Researcher: A helical glutamate, with two arginines just along the chain, marks this site on the nucleocapsid protein.

The target sequence is MTLYEELNNALERVCRINIRFMGDQQHADELTENVSGPLERLRIGQASRRDMGVLCASGIVHEANLFGANIPNVIDEMIEKMKAEVQY

The starting nanobody, numbered sequentially like the target, is EVQLVESGGGLVQAGGSLRLSCAASGFPVSKFIMYWYRQAPGKQRVVVASILPRGTTIYSNSVKGRFTISRDNAKNTVYLQMNSLKPEDTAVYYCARRGRFIFSPDLHWGQGTQVTVSS

Here is the predicted structure of the unmutated complex.
Amino acid sequence: MTLYEELNNALERVCRINIRFMGDQQHADELTENVSGPLERLRIGQASRRDMGVLCASGIVHEANLFGANIPNVIDEMIEKMKAEVQY
Amino acid sequence: EVQLVESGGGLVQAGGSLRLSCAASGFPVSKFIMYWYRQAPGKQRVVVASILPRGTTIYSNSVKGRFTISRDNAKNTVYLQMNSLKPEDTAVYYCARRGRFIFSPDLHWGQGTQVTVSS
């Protein structure tokens, strides 16, 4: 899986848990809105250092790693992983 | 039910401009991520530009500064203004809609419109 695919799956899991378990649609909507730009830029291979920071701060990198994604905790390494992957 | 109809393609000389339109029906363009993709002969379909529900725009590096995606919510139409066209911009251009949720992988496609840039 690409970095985008791992984080997109993590976003889905977090949103579904917040809606179903906590009844917290507002948190799911706020999270989604916050990461939508960064995720779309990541999908096309153009996420900036700031975008990676937003993705890390959102908690979806941590969530992905709980499920075995093995995403590095260093922004420069995330950028290099993105560059090494398909830009689609 | 969901329909995307592209128009505005044609033959243009290098350095010229074109404006593509995507008339959408069956859904409001303001509520979905909307895309322009292009497919050059013998190549895979690639993203050119995106516009998010709140209006954020994102461009591929190859078109940044030359192309502008926009929308008119009242006409339910998405546009691609293409300036400073180059022969390498020659492709079929497709309008596309993301699924209801941003994590959905499915895209809904239009039929495409041909853009040909001659030198």

Modeller: All structures and outcomes here are computed, and none is measured. This nanobody is the first parent sequence, and a mutant replaces it only by doing better. It has no reliable pose, so its contacts are unknown.

Researcher: Is a binder with Y35A in CDR1, plus L52V and I58F in CDR2, predicted to outperform it?

Modeller: No, it underperforms. Two side chains shrink and one becomes aromatic, but no dependable pose emerges to explain the loss.

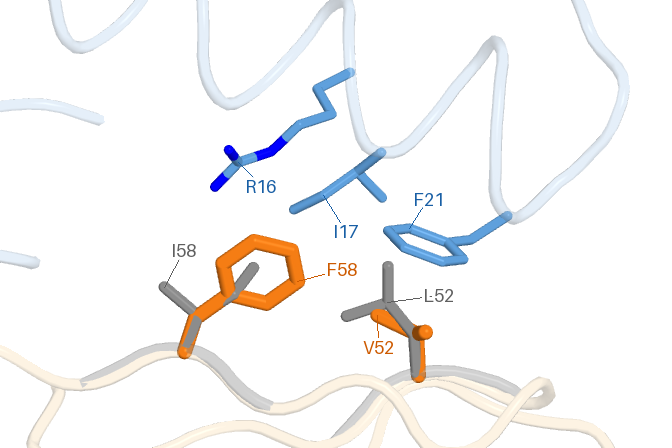
I58F and L52V near target Arg16, Ile17 and Phe21, with the old binder overlaid on the new pose, old side chains gray, new ones orange and target residues blue. Here and below, any dashes link polar atoms that lie close in one sampled model; the text counts only contacts that most of the models share.

Researcher: Say whether I33V, L52R and F103Y, one in each CDR, raise predicted binding.

Modeller: They don't; they lower it. They remove a methyl and add a charge and a hydroxyl, and the placement stays uncertain.

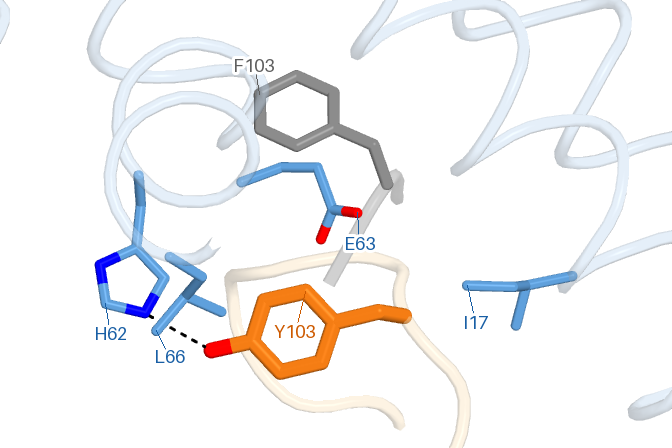
F103Y, overlaid on the new pose, near target Ile17, His62, Glu63 and Leu66.

Researcher: Would P53F in CDR2 be expected to raise or lower binding?

Modeller: Lower it, most likely. Proline may help shape the loop, though no trustworthy contacts support that.

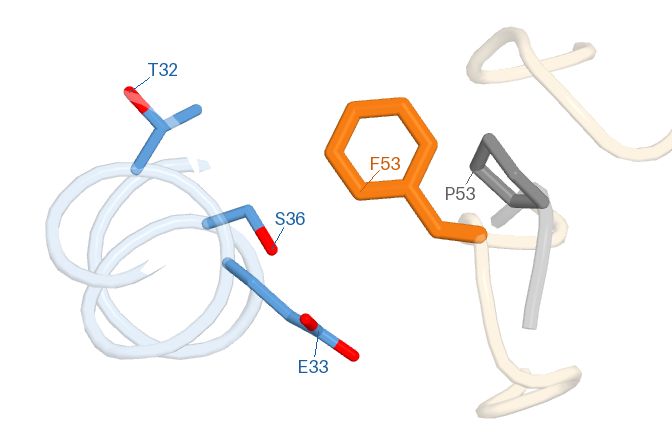
P53F near target Thr32, Glu33 and Ser36.

Researcher: Does L52I with R54Y, both in CDR2, outperform the parent sequence?

Modeller: No, it is predicted to underperform. A branch moves and a charge gives way to a ring, without settling the pose.

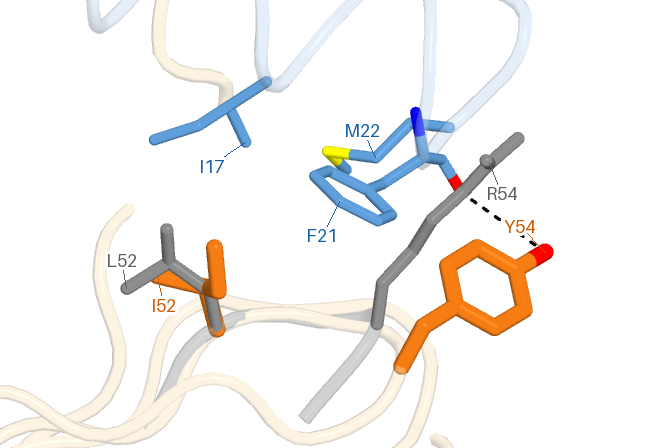
L52I and R54Y, overlaid on the new pose, near target Ile17, Phe21 and Met22.

Researcher: Say whether I33V with I58L raises modelled binding.

Modeller: It lowers it, although both substitutions are conservative. The structure is too uncertain to say why.

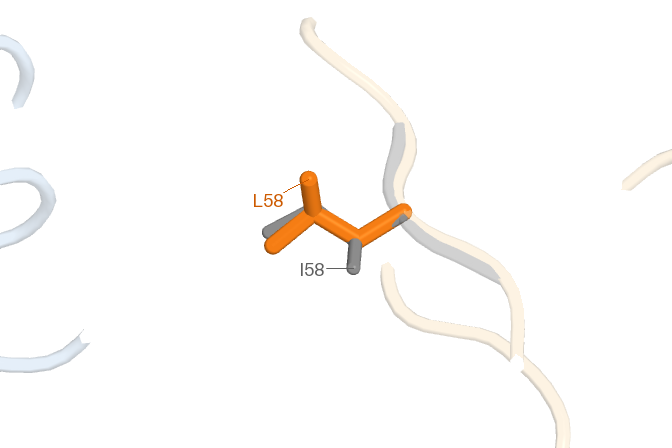
I58L, overlaid on the new pose, with no target residue close enough to draw.

Researcher: Which way would Y35K in CDR1 with Y59W in CDR2 move predicted binding?

Modeller: Down, most likely. One tyrosine becomes a flexible cation and the other a larger ring, with their partners unresolved.

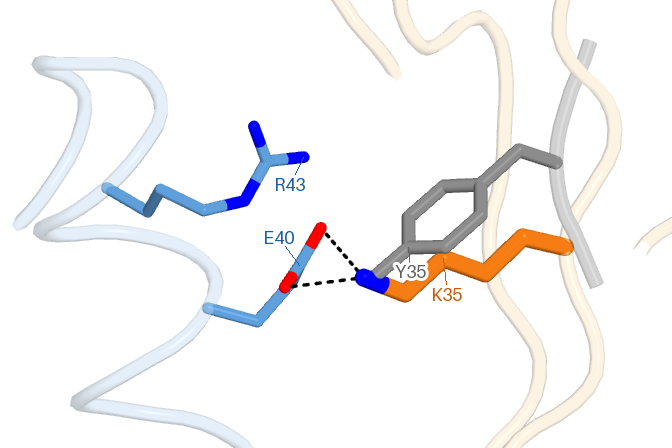
Y35K near target Glu40 and Arg43.

Researcher: Does the Y35L, Y59A and F103Y mutant outperform the parent sequence?

Modeller: No, its computed binding is weaker. Losing two aromatic rings may cost packing, but there is no firm pose to check.

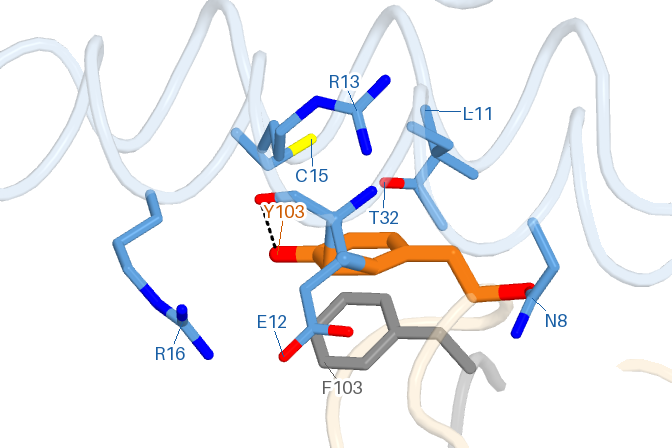
F103Y near target Asn8, Leu11, Glu12 and Cys15.

Researcher: Say whether I33L, S50Y and F103T, spanning the three CDRs, raise predicted binding.

Modeller: They don't; it falls. CDR2 gains a ring, CDR3 loses one, and the interface remains undefined.

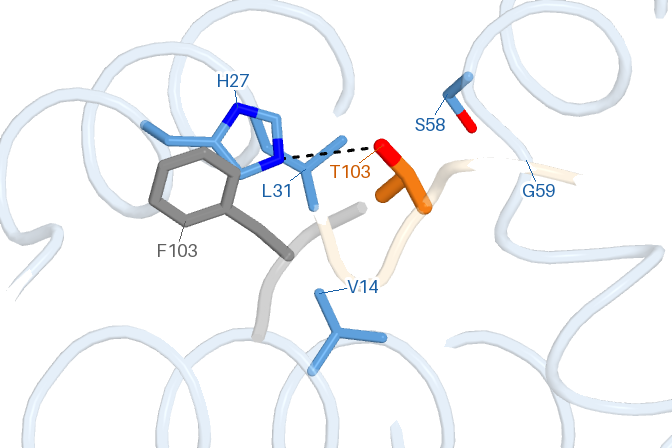
F103T, overlaid on the new pose, near target Val14, His27 and Leu31.

Researcher: Would I58Y with F103N be expected to raise or lower binding?

Modeller: Lower it, most likely. Both hydrophobic positions become more polar, again without a credible placement.

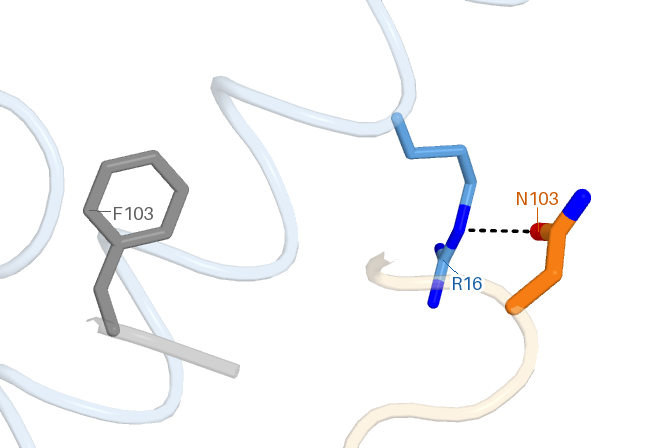
F103N, overlaid on the new pose, near target Arg16.

Researcher: Does P105T in CDR3 outperform the parent sequence?

Modeller: Yes, it is predicted to, and it carries forward. The binder now has a defined pose, with Thr105 just grazing target Asn8. So small a contact suggests that the benefit lies in releasing proline's backbone constraint.

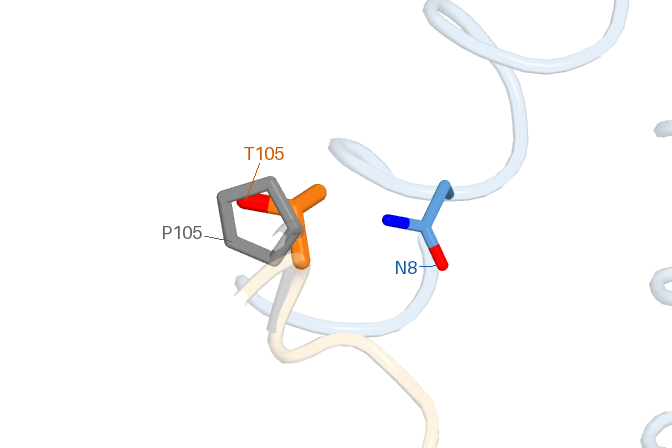
P105T near target Asn8.

Researcher: Binder Ser50 now hydrogen-bonds to target Glu40, and Ile102 in CDR3 rests against target Leu11, Thr32 and Ser36. Say whether S50G with I102V raises predicted binding.

Modeller: It doesn't; it lowers it sharply, and the pose becomes unreliable. Glycine has no hydroxyl to offer Glu40, a plausible cause, though this mutant doesn't separate the substitutions.

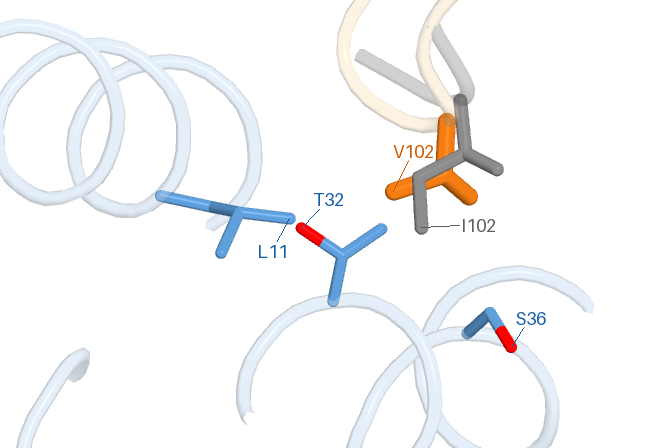
I102V near target Leu11, Thr32 and Ser36.

Researcher: Take R54K, I102V and L107F. Binder Arg54 forms a salt bridge with target Glu33, Ile102 packs as before, and Leu107 in CDR3 has no steady partner. Would predicted binding rise or fall?

Modeller: Rise, most likely, and by a lot, so all three join the parent sequence. Lys54 keeps the salt bridge, Val102 keeps target Thr32 and Ser36 but loses Leu11, and Phe107 brushes target Arg43. Target Gln46 now hydrogen-bonds to the backbone of binder Asn61 instead of to Lys64.

These modest shifts don't clearly explain the gain, and no substitution can take sole credit. Valine is evidently acceptable here, which points to S50G in the previous loss.

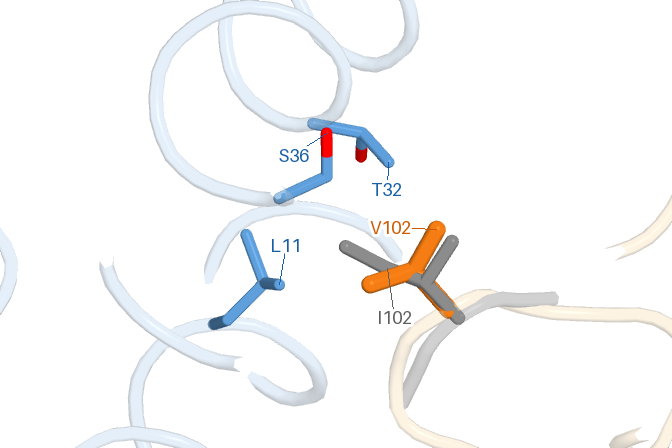
I102V beside target Leu11, Thr32 and Ser36.

Researcher: Binder Phe103 lies against target Leu11, Glu12 and Cys15, and its backbone hydrogen-bonds to Asn8. Does F103K outperform the parent sequence?

Modeller: No, it is predicted to underperform badly. Lys103 only skims target Asn9, and the binder loses its Val102 packing and Asn61 hydrogen bond. New contacts, from binder Arg100 to target Asp29 and Thr32 and from binder Gln44 to target Tyr88, don't compensate. The ring probably anchors CDR3 on a largely nonpolar patch that suits lysine poorly.

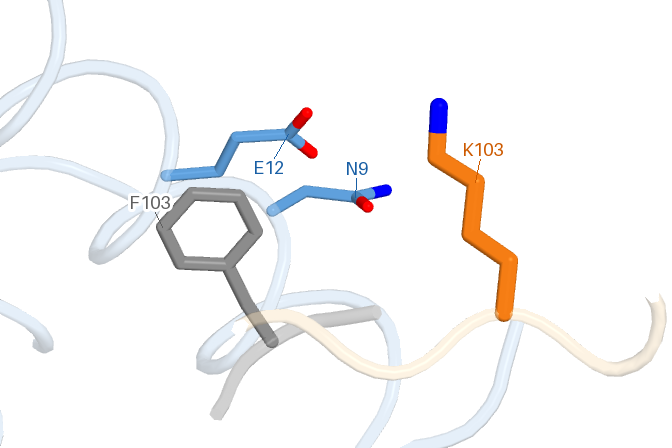
F103K, overlaid on the new pose, near target Asn9 and Glu12.

Researcher: Neither Pro53 in CDR2 nor Asp106 in CDR3 consistently touches the target. Say whether P53K with D106E raises predicted binding.

Modeller: It does, and both are kept. Neither new residue makes a lasting contact, but binder Leu52 now leans on target Glu40. The effect may be indirect, through loop shape. Pro53 is therefore replaceable in this setting, despite the result with phenylalanine.

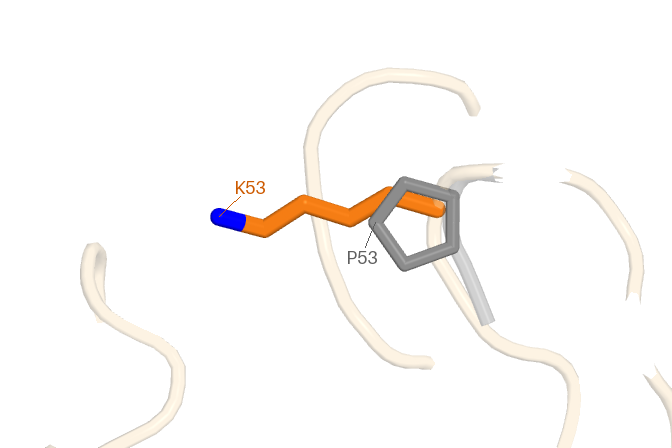
P53K, with no target residue close enough to draw.

Researcher: Consider Y35K, V102T and F103K. Binder Tyr35 hydrogen-bonds to target Glu40 and lies against it and Arg43. Val102 meets target Thr32 and Ser36, and Phe103 covers the Leu11 patch. Would expected binding go up or down?

Modeller: Far down, most likely, with no dependable pose left. Three packing side chains become charged or polar together. F103K was already damaging alone, so the others' share is unclear.

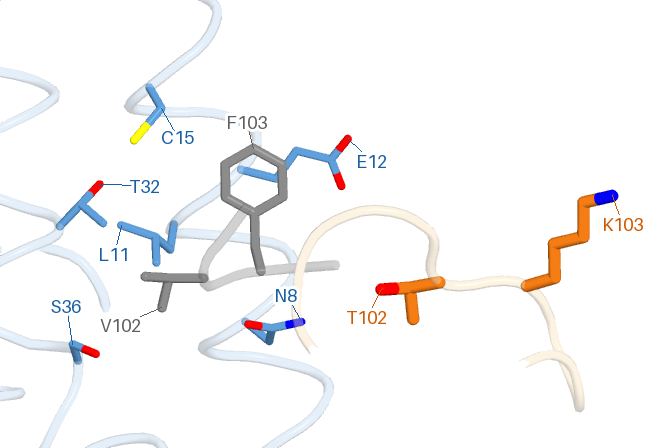
F103K and V102T, overlaid on the earlier design's pose, near target Leu11, Glu12, Cys15, Thr32 and Ser36.

Researcher: With binder Phe103 still on that patch and Thr105 grazing target Asn8, does F103H plus T105H outperform the parent sequence?

Modeller: No, modelled binding is much weaker. His103 scarcely reaches target Asn8 and Glu12, and His105 has no steady partner. Binder Ser50 also loses target Glu40, and binder Asn61 loses target Gln46. Histidine may be too small and polar to stand in for phenylalanine, though T105H could contribute.

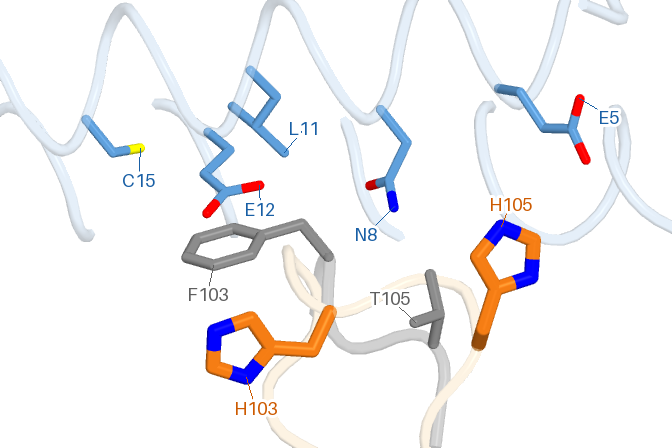
F103H and T105H near target Glu5, Asn8, Leu11, Glu12 and Cys15.

Researcher: Which design is best overall?

Modeller: The one carrying P53K, R54K, I102V, P105T, D106E and L107F. It has a confidently modelled interface and is predicted to bind far better than the start.

Its sequence is EVQLVESGGGLVQAGGSLRLSCAASGFPVSKFIMYWYRQAPGKQRVVVASILKKGTTIYSNSVKGRFTISRDNAKNTVYLQMNSLKPEDTAVYYCARRGRFVFSTEFHWGQGTQVTVSS

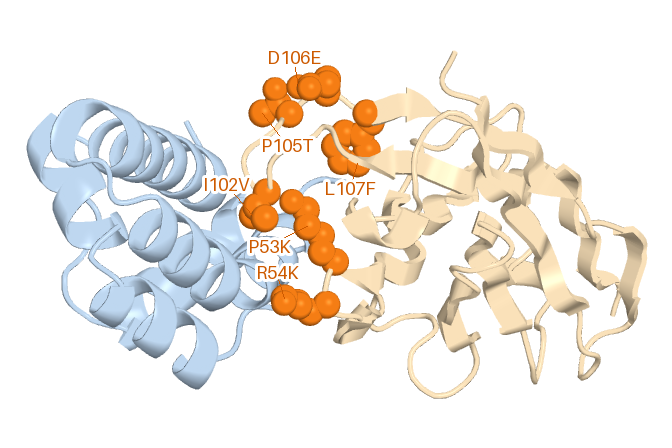
The final complex, with the target pale blue, the binder pale orange and side chains that differ from the start as orange spheres.

Researcher: What does this target want from a binder?

Modeller: The predictions favor surrounding target Glu40 with hydrogen bonds from binder Tyr35 and Ser50, a salt bridge from Arg98, and aliphatic packing from Leu52 and Ile58. Arg98 also hydrogen-bonds to target Tyr4, though it sits near the like charge of target Arg43.

In CDR3, they favor phenylalanine at 103 against target Leu11, Glu12 and Cys15, a small hydrophobe at 102 against Thr32 and Ser36, and threonine over proline at 105. Elsewhere, binder Lys54 meets target Glu33, framework Tyr37 and Val47 engage target Arg43 and Ile44, and the backbones of binder Tyr59 and Asn61 hold target Gln46.

They disfavor polar or charged replacements for Phe103. Every mutant replacing Tyr35 or Ser50 also does worse, though always alongside other substitutions, so the predictions lean toward keeping both hydroxyls directed at the target's glutamate.